Researcher: The site is a run of strands where small polar side chains and backbone groups lie among aromatic and aliphatic patches. A binder has to cover the greasy parts while giving partners to the polar groups it shields from water. The target is a C1q-related factor-like protein from Ruditapes philippinarum, or possibly one domain of it.

Target sequence: MDAHLEHAGIHQTVVFDVVVTNLGNGYNKHFGVFVAPVTGTYVFSTTLVSYNFASTHAQFLVNGTAISNMYVSSGNSGTGDDTTSQTIVLQLQQGDDVAIQNLDSDKGFLGASYSTFSGFLLYGGVSTSAIIGK

Starting minibinder, 72 residues: SELDEEFQQEIDAVKELVEEQLEELRRKARRKDGGEKGKEEKEKLEQQIAQSLQTMEVLDAMEAAHRALEAQ

The two are predicted to dock like this:
Amino acid sequence: MDAHLEHAGIHQTVVFDVVVTNLGNGYNKHFGVFVAPVTGTYVFSTTLVSYNFASTHAQFLVNGTAISNMYVSSGNSGTGDDTTSQTIVLQLQQGDDVAIQNLDSDKGFLGASYSTFSGFLLYGGVSTSAIIGK
Amino acid sequence: SELDEEFQQEIDAVKELVEEQLEELRRKARRKDGGEKGKEEKEKLEQQIAQSLQTMEVLDAMEAAHRALEAQ
């Protein structure tokens, strides 16, 4: 994420516009959405850094539905921002989307590559029949 | 097999990452804060710790399911 996200609205998508790795071309940097290219189990990790010393909340969304909340704490001293990281594991079907949204009014996240988002396929692809057979 | 070792290595790497995240969250939750603001901060961090523990449970379940399939 290159530019700081400033004055984010409630439910504003956090866009990670500097793509380092995009195997399978799942992440769309223009909309800030990962679309699962195949059915399987995915791992998503995010690191969010507070902006302007203000704590906020973010959410992981699957198909627009919040599935996990993330509290992004600021520093206690009022002299710095703080880093918060979270990892989730999701079973997705092909075409499901995943995004990070800001939850609190008028908040932000530190850019300049301090806030990051990554995701990868851990297990699956076309193996849904093998999983069902158990 | 080589695929089983690769899957196990990936699972172990993700577990280690989640463990590091849990330790950081626990450290933050143990910081001394006074008043209602500090209590609210701790409750929010404990909810996030619970989510990370759930992630670990999912990883453990996936590991167990994978081993059961390989044993057939």
């Amino acid at each position: 994420m290159d530019a700081h996200l400033e004055h984010a609205g409630i439910h504003q998508t956090v866009v990670f516009d500097v793509v380092v790795t995009n195997l399978g071309n799942g992440y769309n940097k223009h909309f800030g959405v990962f679309v699962a290219p195949v059915t399987g189990t995915y791992v998503f990790s995010t690191t969010l850094v507070s902006y302007n010393f203000a704590s906020t909340h973010a959410q992981f969304l699957v198909n627009g539905t919040a599935i996990s909340n993330m509290y992004v704490s600021s520093g206690n001293s009022g002299t710095g921002d703080d880093t918060t990281s979270q990892t989730i594991v999701l079973q997705l079907q092909q075409g499901d989307d995943v995004a990070i949204q800001n939850l609190d009014s008028d908040k932000g996240f530190l850019g300049a590559s301090y806030s990051t988002f990554s995701g990868f396929l851990l297990y699956g692809g076309v193996s849904t029949s093998a999983i069902i057979g158990k | 097999s080589e695929l089983d070792e690769e899957f196990q290595q990936e699972i172990d790497a993700v577990k280690e990452l989640v463990e590091e995240q849990l330790e950081e969250l626990r450290r933050k939750a143990r910081r001394k804060d006074g008043g209602e603001k500090g209590k609210e901060e701790k409750e929010k961090l404990e909810q996030q710790i619970a989510q990370s523990l759930q992630t670990m449970e999912v990883l453990d379940a996936m590991e167990a399911a994978h081993r059961a399939l390989e044993a057939q």

Modeller: Every structure and binding outcome here is a computational estimate, and none has been measured. The binder lays two helices across the strands, reaching from the target's Tyr71 and Asp82, past Thr87, to Leu122 and Tyr123. Each mutant is compared with the working design, the best so far.

Researcher: What happens with D33E in the loop and L69P near the end of helix 2?

Modeller: The mutant scores about level with the starting design, which stays. Binder Asp33 and Leu69 only graze the target's Asn76 and Tyr123, and neither replacement makes a steady contact. Binder Glu41 also loses its hydrogen bond to target Ser73. Proline disturbs helices, but so near the terminus there is probably little to disturb.

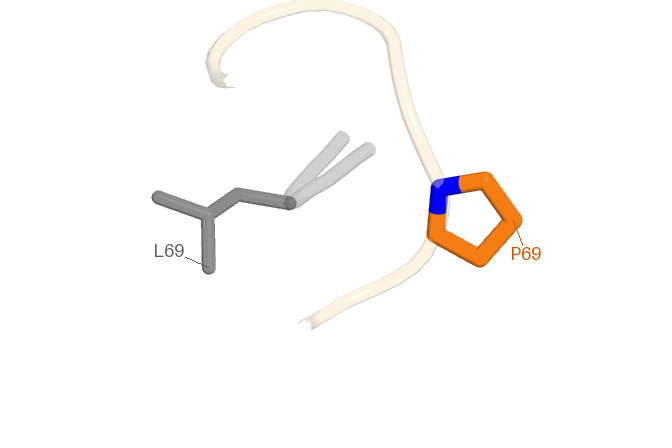
L69P, with the old binder laid onto the new pose and no target residue close enough to draw; close-ups show old side chains in gray, new in orange and target residues in blue. Only one of the repeated predictions is pictured each time, with dashes for its possible hydrogen bonds; the text goes by what most predictions agree on, which may be fewer bonds.

Researcher: And R31E in helix 1 with K44P in helix 2?

Modeller: That pair comes out far behind in the prediction, with no reliable placement on the target. Binder Arg31 lies at the fringe of target Ser73, Asn76 and Asp82, where glutamate could be repelled by the aspartate. Binder Lys44 rests against target His57 and Tyr71, and proline there may distort the helix. Either could be responsible.

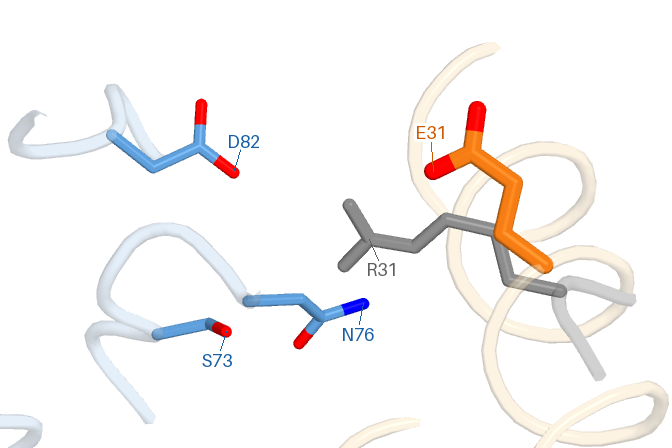
R31E, laid onto the earlier design's pose, with target Ser73, Asn76 and Asp82.

Researcher: How do K44E and V58Q fare, both in helix 2?

Modeller: They score above the starting design and become the working design. Binder Glu44 keeps lysine's packing on target His57 and Tyr71 and adds a hydrogen bond to the histidine, a natural partner for a carboxylate. Binder Gln58 largely gives up valine's contact with target Val89. In the loop, binder Lys32 gains a bond to target Asn76, while Glu41 loses its bond to Ser73. The histidine bond is a plausible source of the gain, though the replacements are not separated.

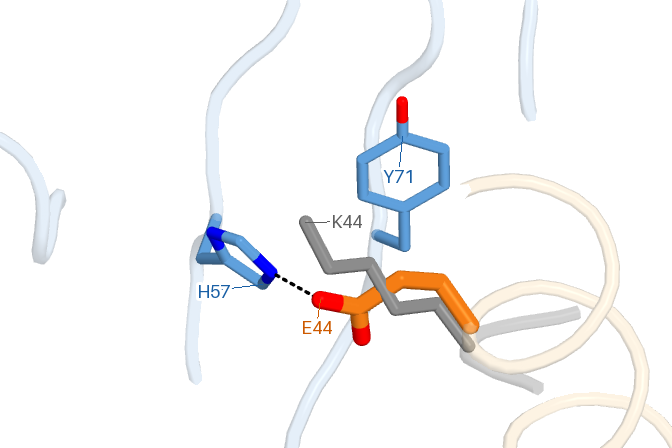
K44E with target His57 and Tyr71.

Researcher: Suppose that helix takes two valines, E44V and Q48V.

Modeller: The prediction puts this mutant behind, so both are dropped. Binder Val44 still touches target Tyr71 but loses His57. Binder Val48 keeps glutamine's packing on target Met70 but cannot make its hydrogen bond to the Tyr71 backbone. Binder Lys32 switches from target Asn76 to Ser73. Nonpolar contact seems a poor substitute for the lost bonds, and valine is also a weak helix former.

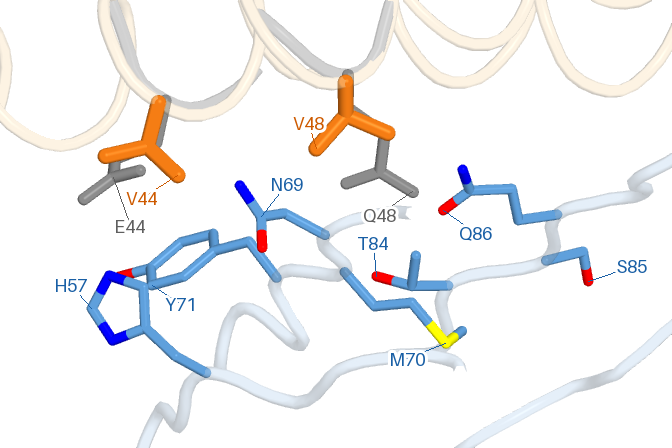
Q48V and E44V with target His57, Met70, Tyr71 and neighbouring residues.

Researcher: What about K28N in helix 1 and L45S in helix 2?

Modeller: Together they score below the working design. Binder Asn28 retains lysine's hydrogen bond to the target's Thr83 backbone but, being neutral, loses the salt bridge to Asp82, which binder Arg31 takes up. Binder Ser45 no longer covers target Tyr71 as leucine does. Either loss could explain the drop.

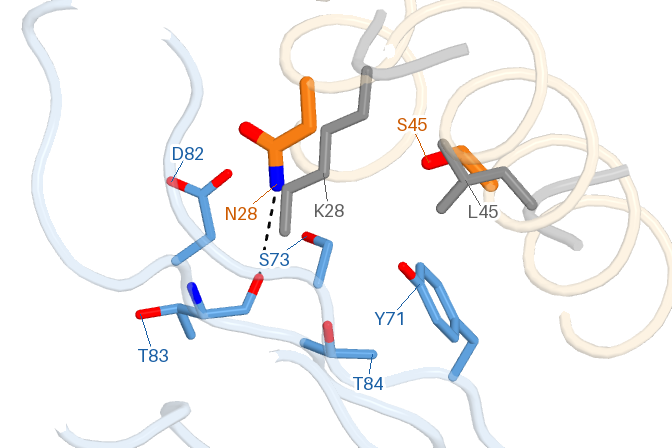
K28N and L45S with target Tyr71, Ser73, Asp82, Thr83 and Thr84.

Researcher: Take Q21R in helix 1 with E41D in helix 2.

Modeller: This mutant scores far below, and its position on the target is uncertain. In the working design, binder Gln21 lies against target Ser85 and Gln86 and hydrogen bonds to both the backbone and side chain of Thr87. Arginine is longer and lacks the amide's acceptor oxygen. Aspartate may also be too short to keep binder Glu41's bond to target Tyr71, so the cause is unresolved.

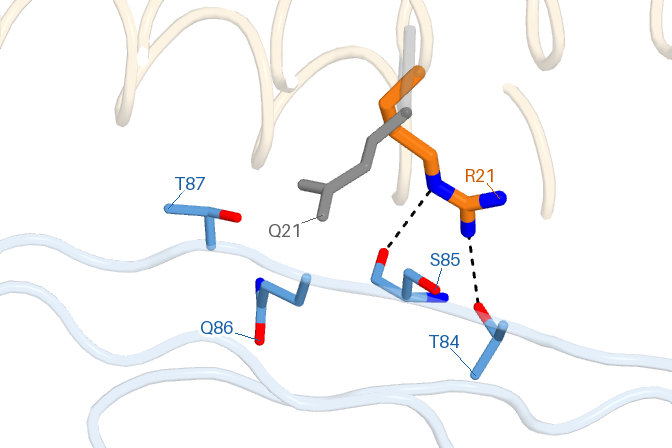
Q21R with target Thr84, Ser85, Gln86 and Thr87.

Researcher: How about F7V, early in helix 1, with E41L?

Modeller: It comes out behind in the prediction. Binder Phe7 spans target Leu122 and Tyr123, whereas the smaller valine reaches only Tyr123. Binder Leu41 packs on target Tyr71 in place of hydrogen bonding to it, and Glu44 loses its packing on His57. The binder's Glu10 and Ile11 settle against Leu122 and its Gln58 bonds to the target's Val89 backbone, but apparently these gains do not compensate.

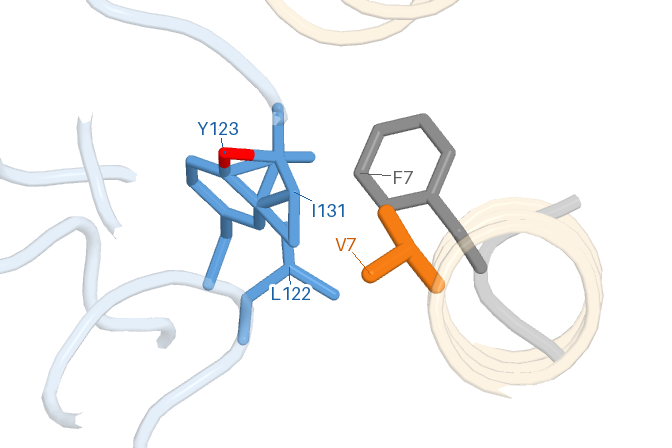
F7V with target Leu122, Tyr123 and Ile131.

Researcher: What if there is one replacement in each helix, Q21L and Q48M?

Modeller: The mutant falls far behind in the prediction and finds no dependable binding mode. The two binder glutamines hydrogen bond to the target's backbone, at Thr87 and Tyr71 respectively. Leucine and methionine are of broadly similar size but cannot supply those bonds, and may leave polar groups covered without partners.

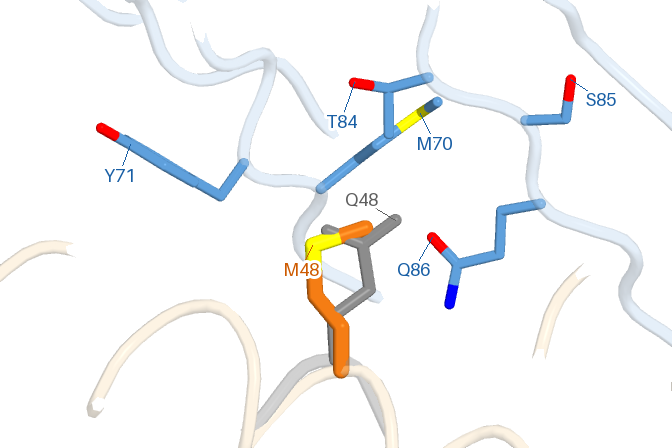
Q48M, laid onto the earlier design's pose, with target Met70, Tyr71, Thr84, Ser85 and Gln86.

Researcher: And Q21H alone?

Modeller: It scores far below the working design, without a trustworthy pose. Histidine can donate and accept hydrogen bonds, but its rigid ring places those atoms differently from glutamine's amide. This single replacement suggests that target Thr87 needs the right geometry as well as polarity, which also fits the arginine and leucine mutants.

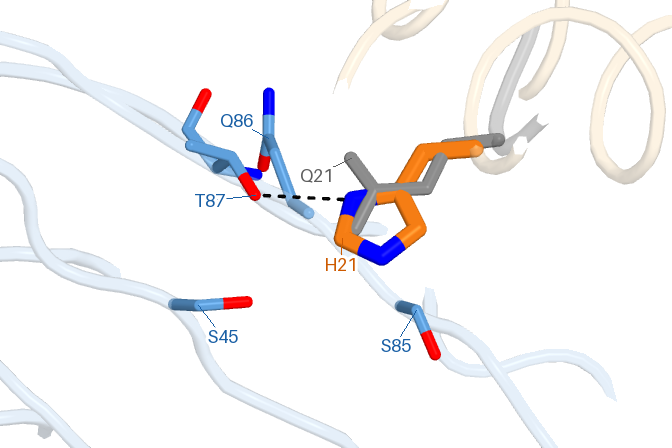
Q21H with target Ser45, Ser85, Gln86 and Thr87.

Researcher: What does Q48Y do by itself?

Modeller: It comes out far behind, and the prediction cannot place the binder with confidence. Binder Gln48 sits against target Met70 while bonding to the Tyr71 backbone. A tyrosine ring is probably too bulky there, with its hydroxyl too far out to make the same bond.

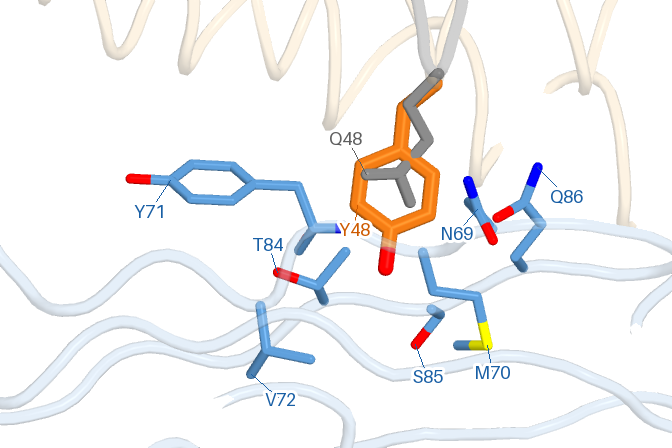
Q48Y with target Met70, Tyr71, Gln86 and surrounding residues.

Researcher: How does V18S in helix 1 compare?

Modeller: Serine scores below valine. Binder Val18 packs on target Thr87, while serine hardly reaches it, and a new hydrogen bond from binder Gln21 to target Ser45 does not make up the difference. Threonine has a methyl group as well as a hydroxyl, so it likely benefits from a nonpolar neighbour.

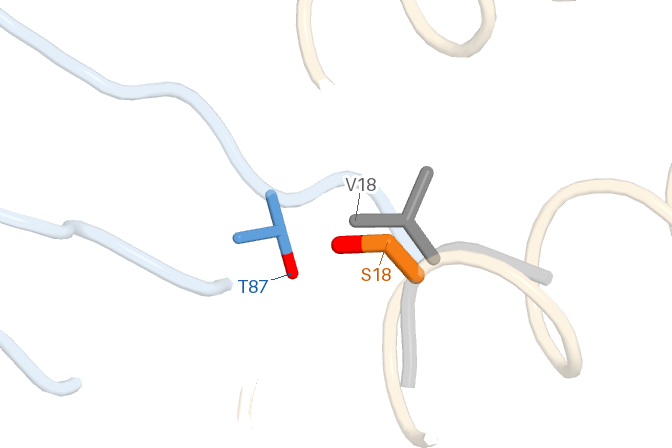
V18S with target Thr87.

Researcher: K28R keeps the positive charge. What is the result?

Modeller: Arginine comes out behind in the prediction, so lysine stays. Binder Arg28 keeps the salt bridge to target Asp82 and the bond to the Thr83 backbone, and adds packing on Thr83 and a hydrogen bond to Thr84. The contacts do not explain the drop.

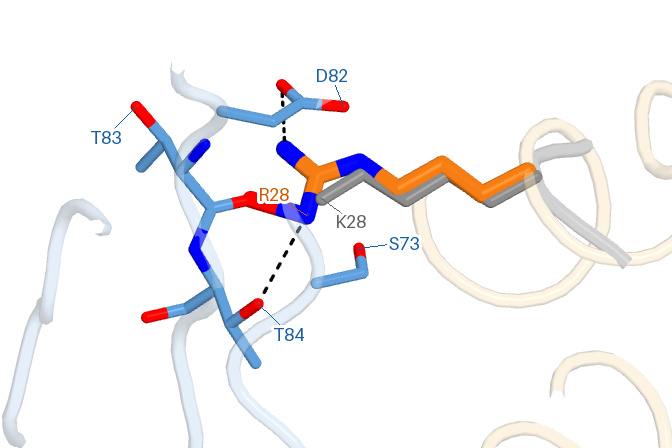
K28R with target Ser73, Asp82, Thr83 and Thr84.

Researcher: What about L3E and E10Q, near the start of helix 1?

Modeller: The pair comes out ahead in the prediction and joins Glu44 and Gln58 in the working design. Binder position 3 has no steady target contact before or after. Binder Glu10 only brushes target Phe120 and Leu122, while Gln10 packs on both, and Lys28 gains a bond to target Thr84. A neutral amide should be easier than a charge to bring against a hydrophobic patch, although Glu3 may contribute indirectly.

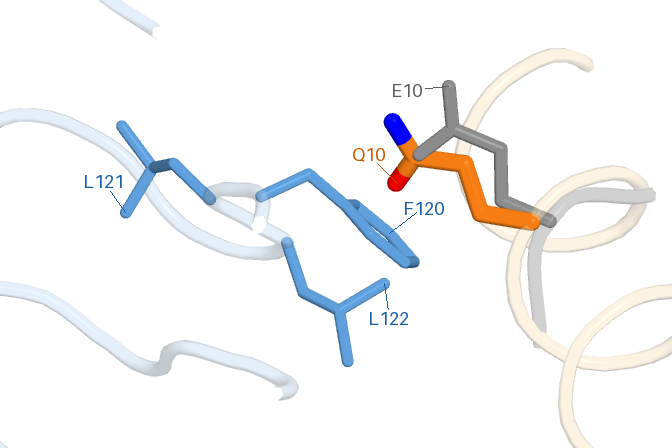
E10Q with target Phe120, Leu121 and Leu122.

Researcher: And K32Y in the loop, combined with L45S?

Modeller: This mutant scores below the working design. Binder Lys32 now skims the target's loop from Ser74 to Asn76, and tyrosine merely grazes Ser73. Binder Ser45 again loses target Tyr71. The binder's Glu41 and Gln48 gain contacts, but its Lys28 loses the Thr84 bond and Glu44 its packing on His57. Both mutants with L45S fall behind, which suggests that leucine matters, though it is never replaced alone.

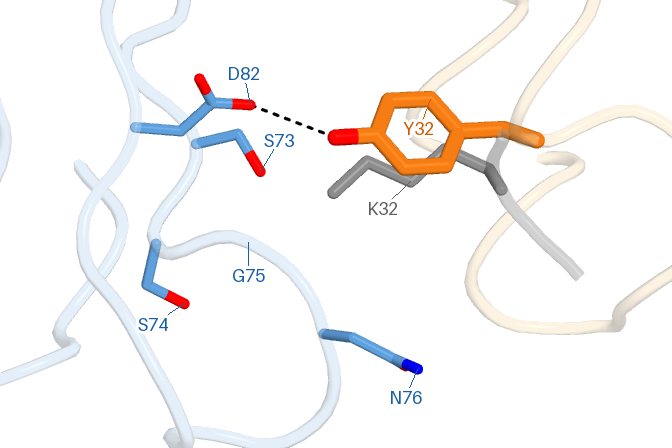
K32Y with target Ser73, Ser74, Gly75, Asn76 and Asp82.

Researcher: Further along helix 2, how do Q58W and L59V do?

Modeller: They come out behind in the prediction. Despite its size, binder Trp58 touches target Val89 as faintly as glutamine does, while shortening Leu59 to valine removes most of that residue's packing on Val89. Binder Glu24 also ends up near target Asp82, a like charge. Lost packing and repulsion could both contribute.

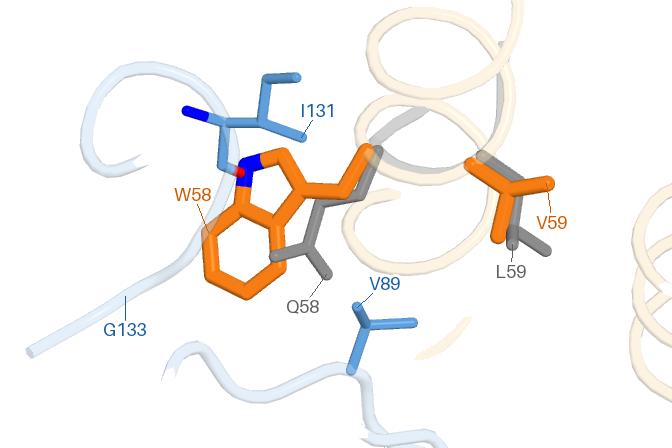
Q58W and L59V with target Val89, Ile131 and Gly133.

Researcher: What does Q48N give?

Modeller: It scores above the working design and is carried forward. One methylene shorter, binder Asn48 keeps the hydrogen bond to the target's Tyr71 backbone and packs on Tyr71, where glutamine by now packs on Gln86. Binder Gln51 gives up a bond to the target's Asn69 backbone and settles against Gln86 and Ile88, while Lys28 loses its Thr84 bond. The smaller amide seems to preserve the backbone bond while leaving room for Gln51.

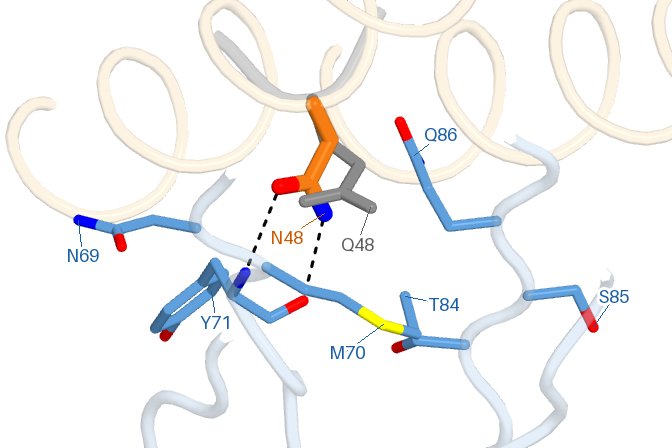
Q48N with target Met70, Tyr71, Gln86 and nearby residues.

Researcher: And V14A in helix 1?

Modeller: The prediction is essentially unchanged, and valine stays. Binder Val14 packs on target Val43 and Phe120, whereas alanine only just reaches Phe120. Binder Lys32 gains a bond to target Ser73. The lost packing may matter little, or alanine's preference for helices may offset it.

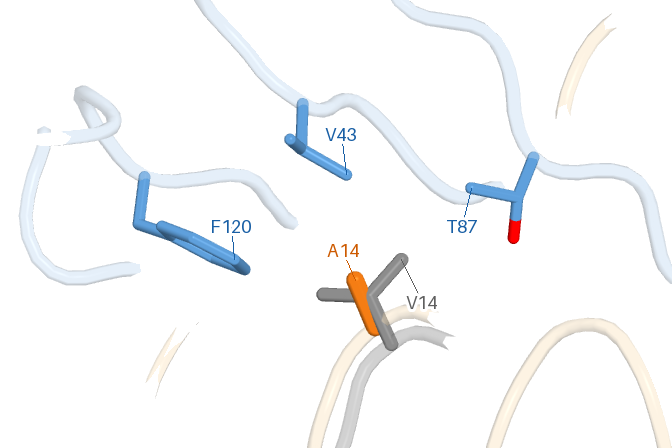
V14A with target Val43, Thr87 and Phe120.

Researcher: What about E24A, in the same helix?

Modeller: It scores about even with the working design and is not kept. Neither glutamate nor alanine at this binder position contacts the target steadily, which fits the indifference. Binder Lys28 regains its bond to target Thr84 without evident benefit.

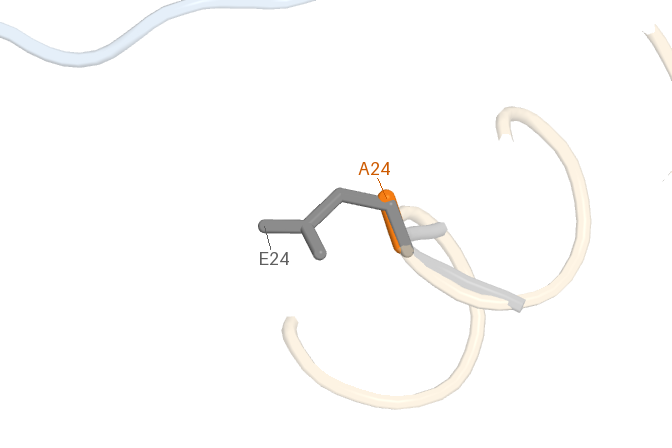
E24A, with no target residue close enough to draw.

Researcher: How do L17K in helix 1 and N48H in helix 2 fare?

Modeller: They score far below the working design. Binder Lys17, like leucine, only grazes target Ser45 and Thr87. Binder His48 keeps the bond to the target's Tyr71 backbone but shifts its packing from Tyr71 to Met70 and Gln86. Binder Gln51 loses its packing on Gln86 and Ile88, while Glu41 gains some on Tyr71. The ring may crowd out Gln51, although the new charge at position 17 could share the blame.

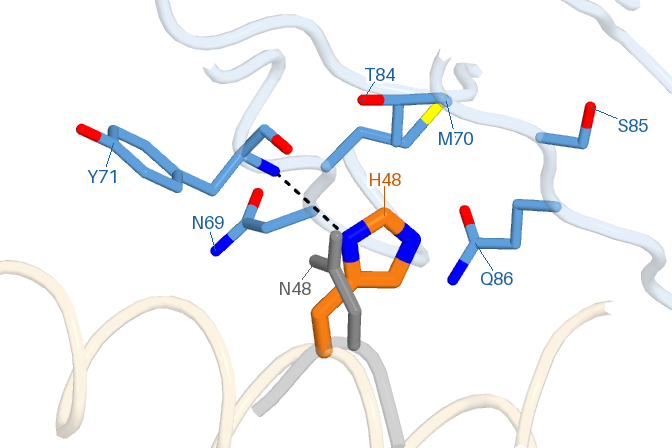
N48H with target Met70, Tyr71, Gln86 and adjacent residues.

Researcher: Which design is best overall?

Modeller: The one carrying L3E, E10Q, K44E, Q48N and V58Q. It comes out far ahead of the start in the prediction, with a confidently modelled interface.

Final sequence: SEEDEEFQQQIDAVKELVEEQLEELRRKARRKDGGEKGKEEKEELEQNIAQSLQTMEQLDAMEAAHRALEAQ

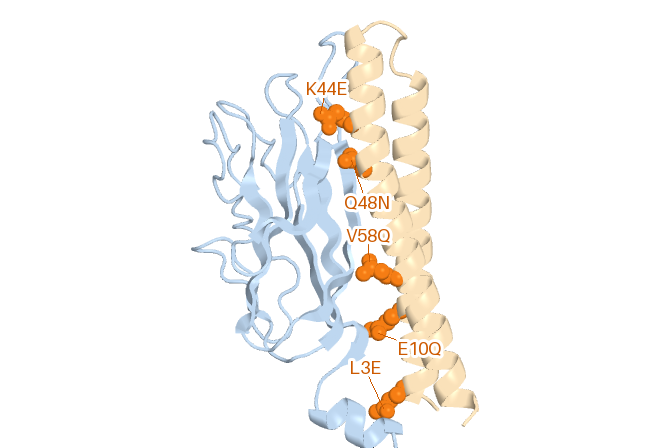
The final complex, with the target in pale blue, the binder in pale orange and side chains that differ from the start as orange spheres.

Researcher: So what does this target want from a binder?

Modeller: The predictions favor well-fitted amides against its strands: binder Gln21 at target Thr87, and Asn48 at the Tyr71 backbone, with room for Gln51 to lie on Gln86 and Ile88. They favor lysine over arginine at binder position 28, facing target Asp82, and nonpolar Val18 against Thr87. Binder Thr55 and Met62 also contact the target, at Thr87 and at Thr41 and Leu122, but are never varied.

Paired replacements give more tentative support to binder Glu44 at target His57, Glu41 and Leu45 at Tyr71, neutral Gln10 at Leu122, Phe7 at Tyr123 and Leu59 at Val89. Binder positions 14, 24, 33 and 69 tolerate the replacements tried. The predictions argue against replacing Gln21, putting rings or nonpolar side chains at 48, shrinking the packing residues at 7, 18, 45 and 59, and probably placing proline within the contacting stretch of a helix.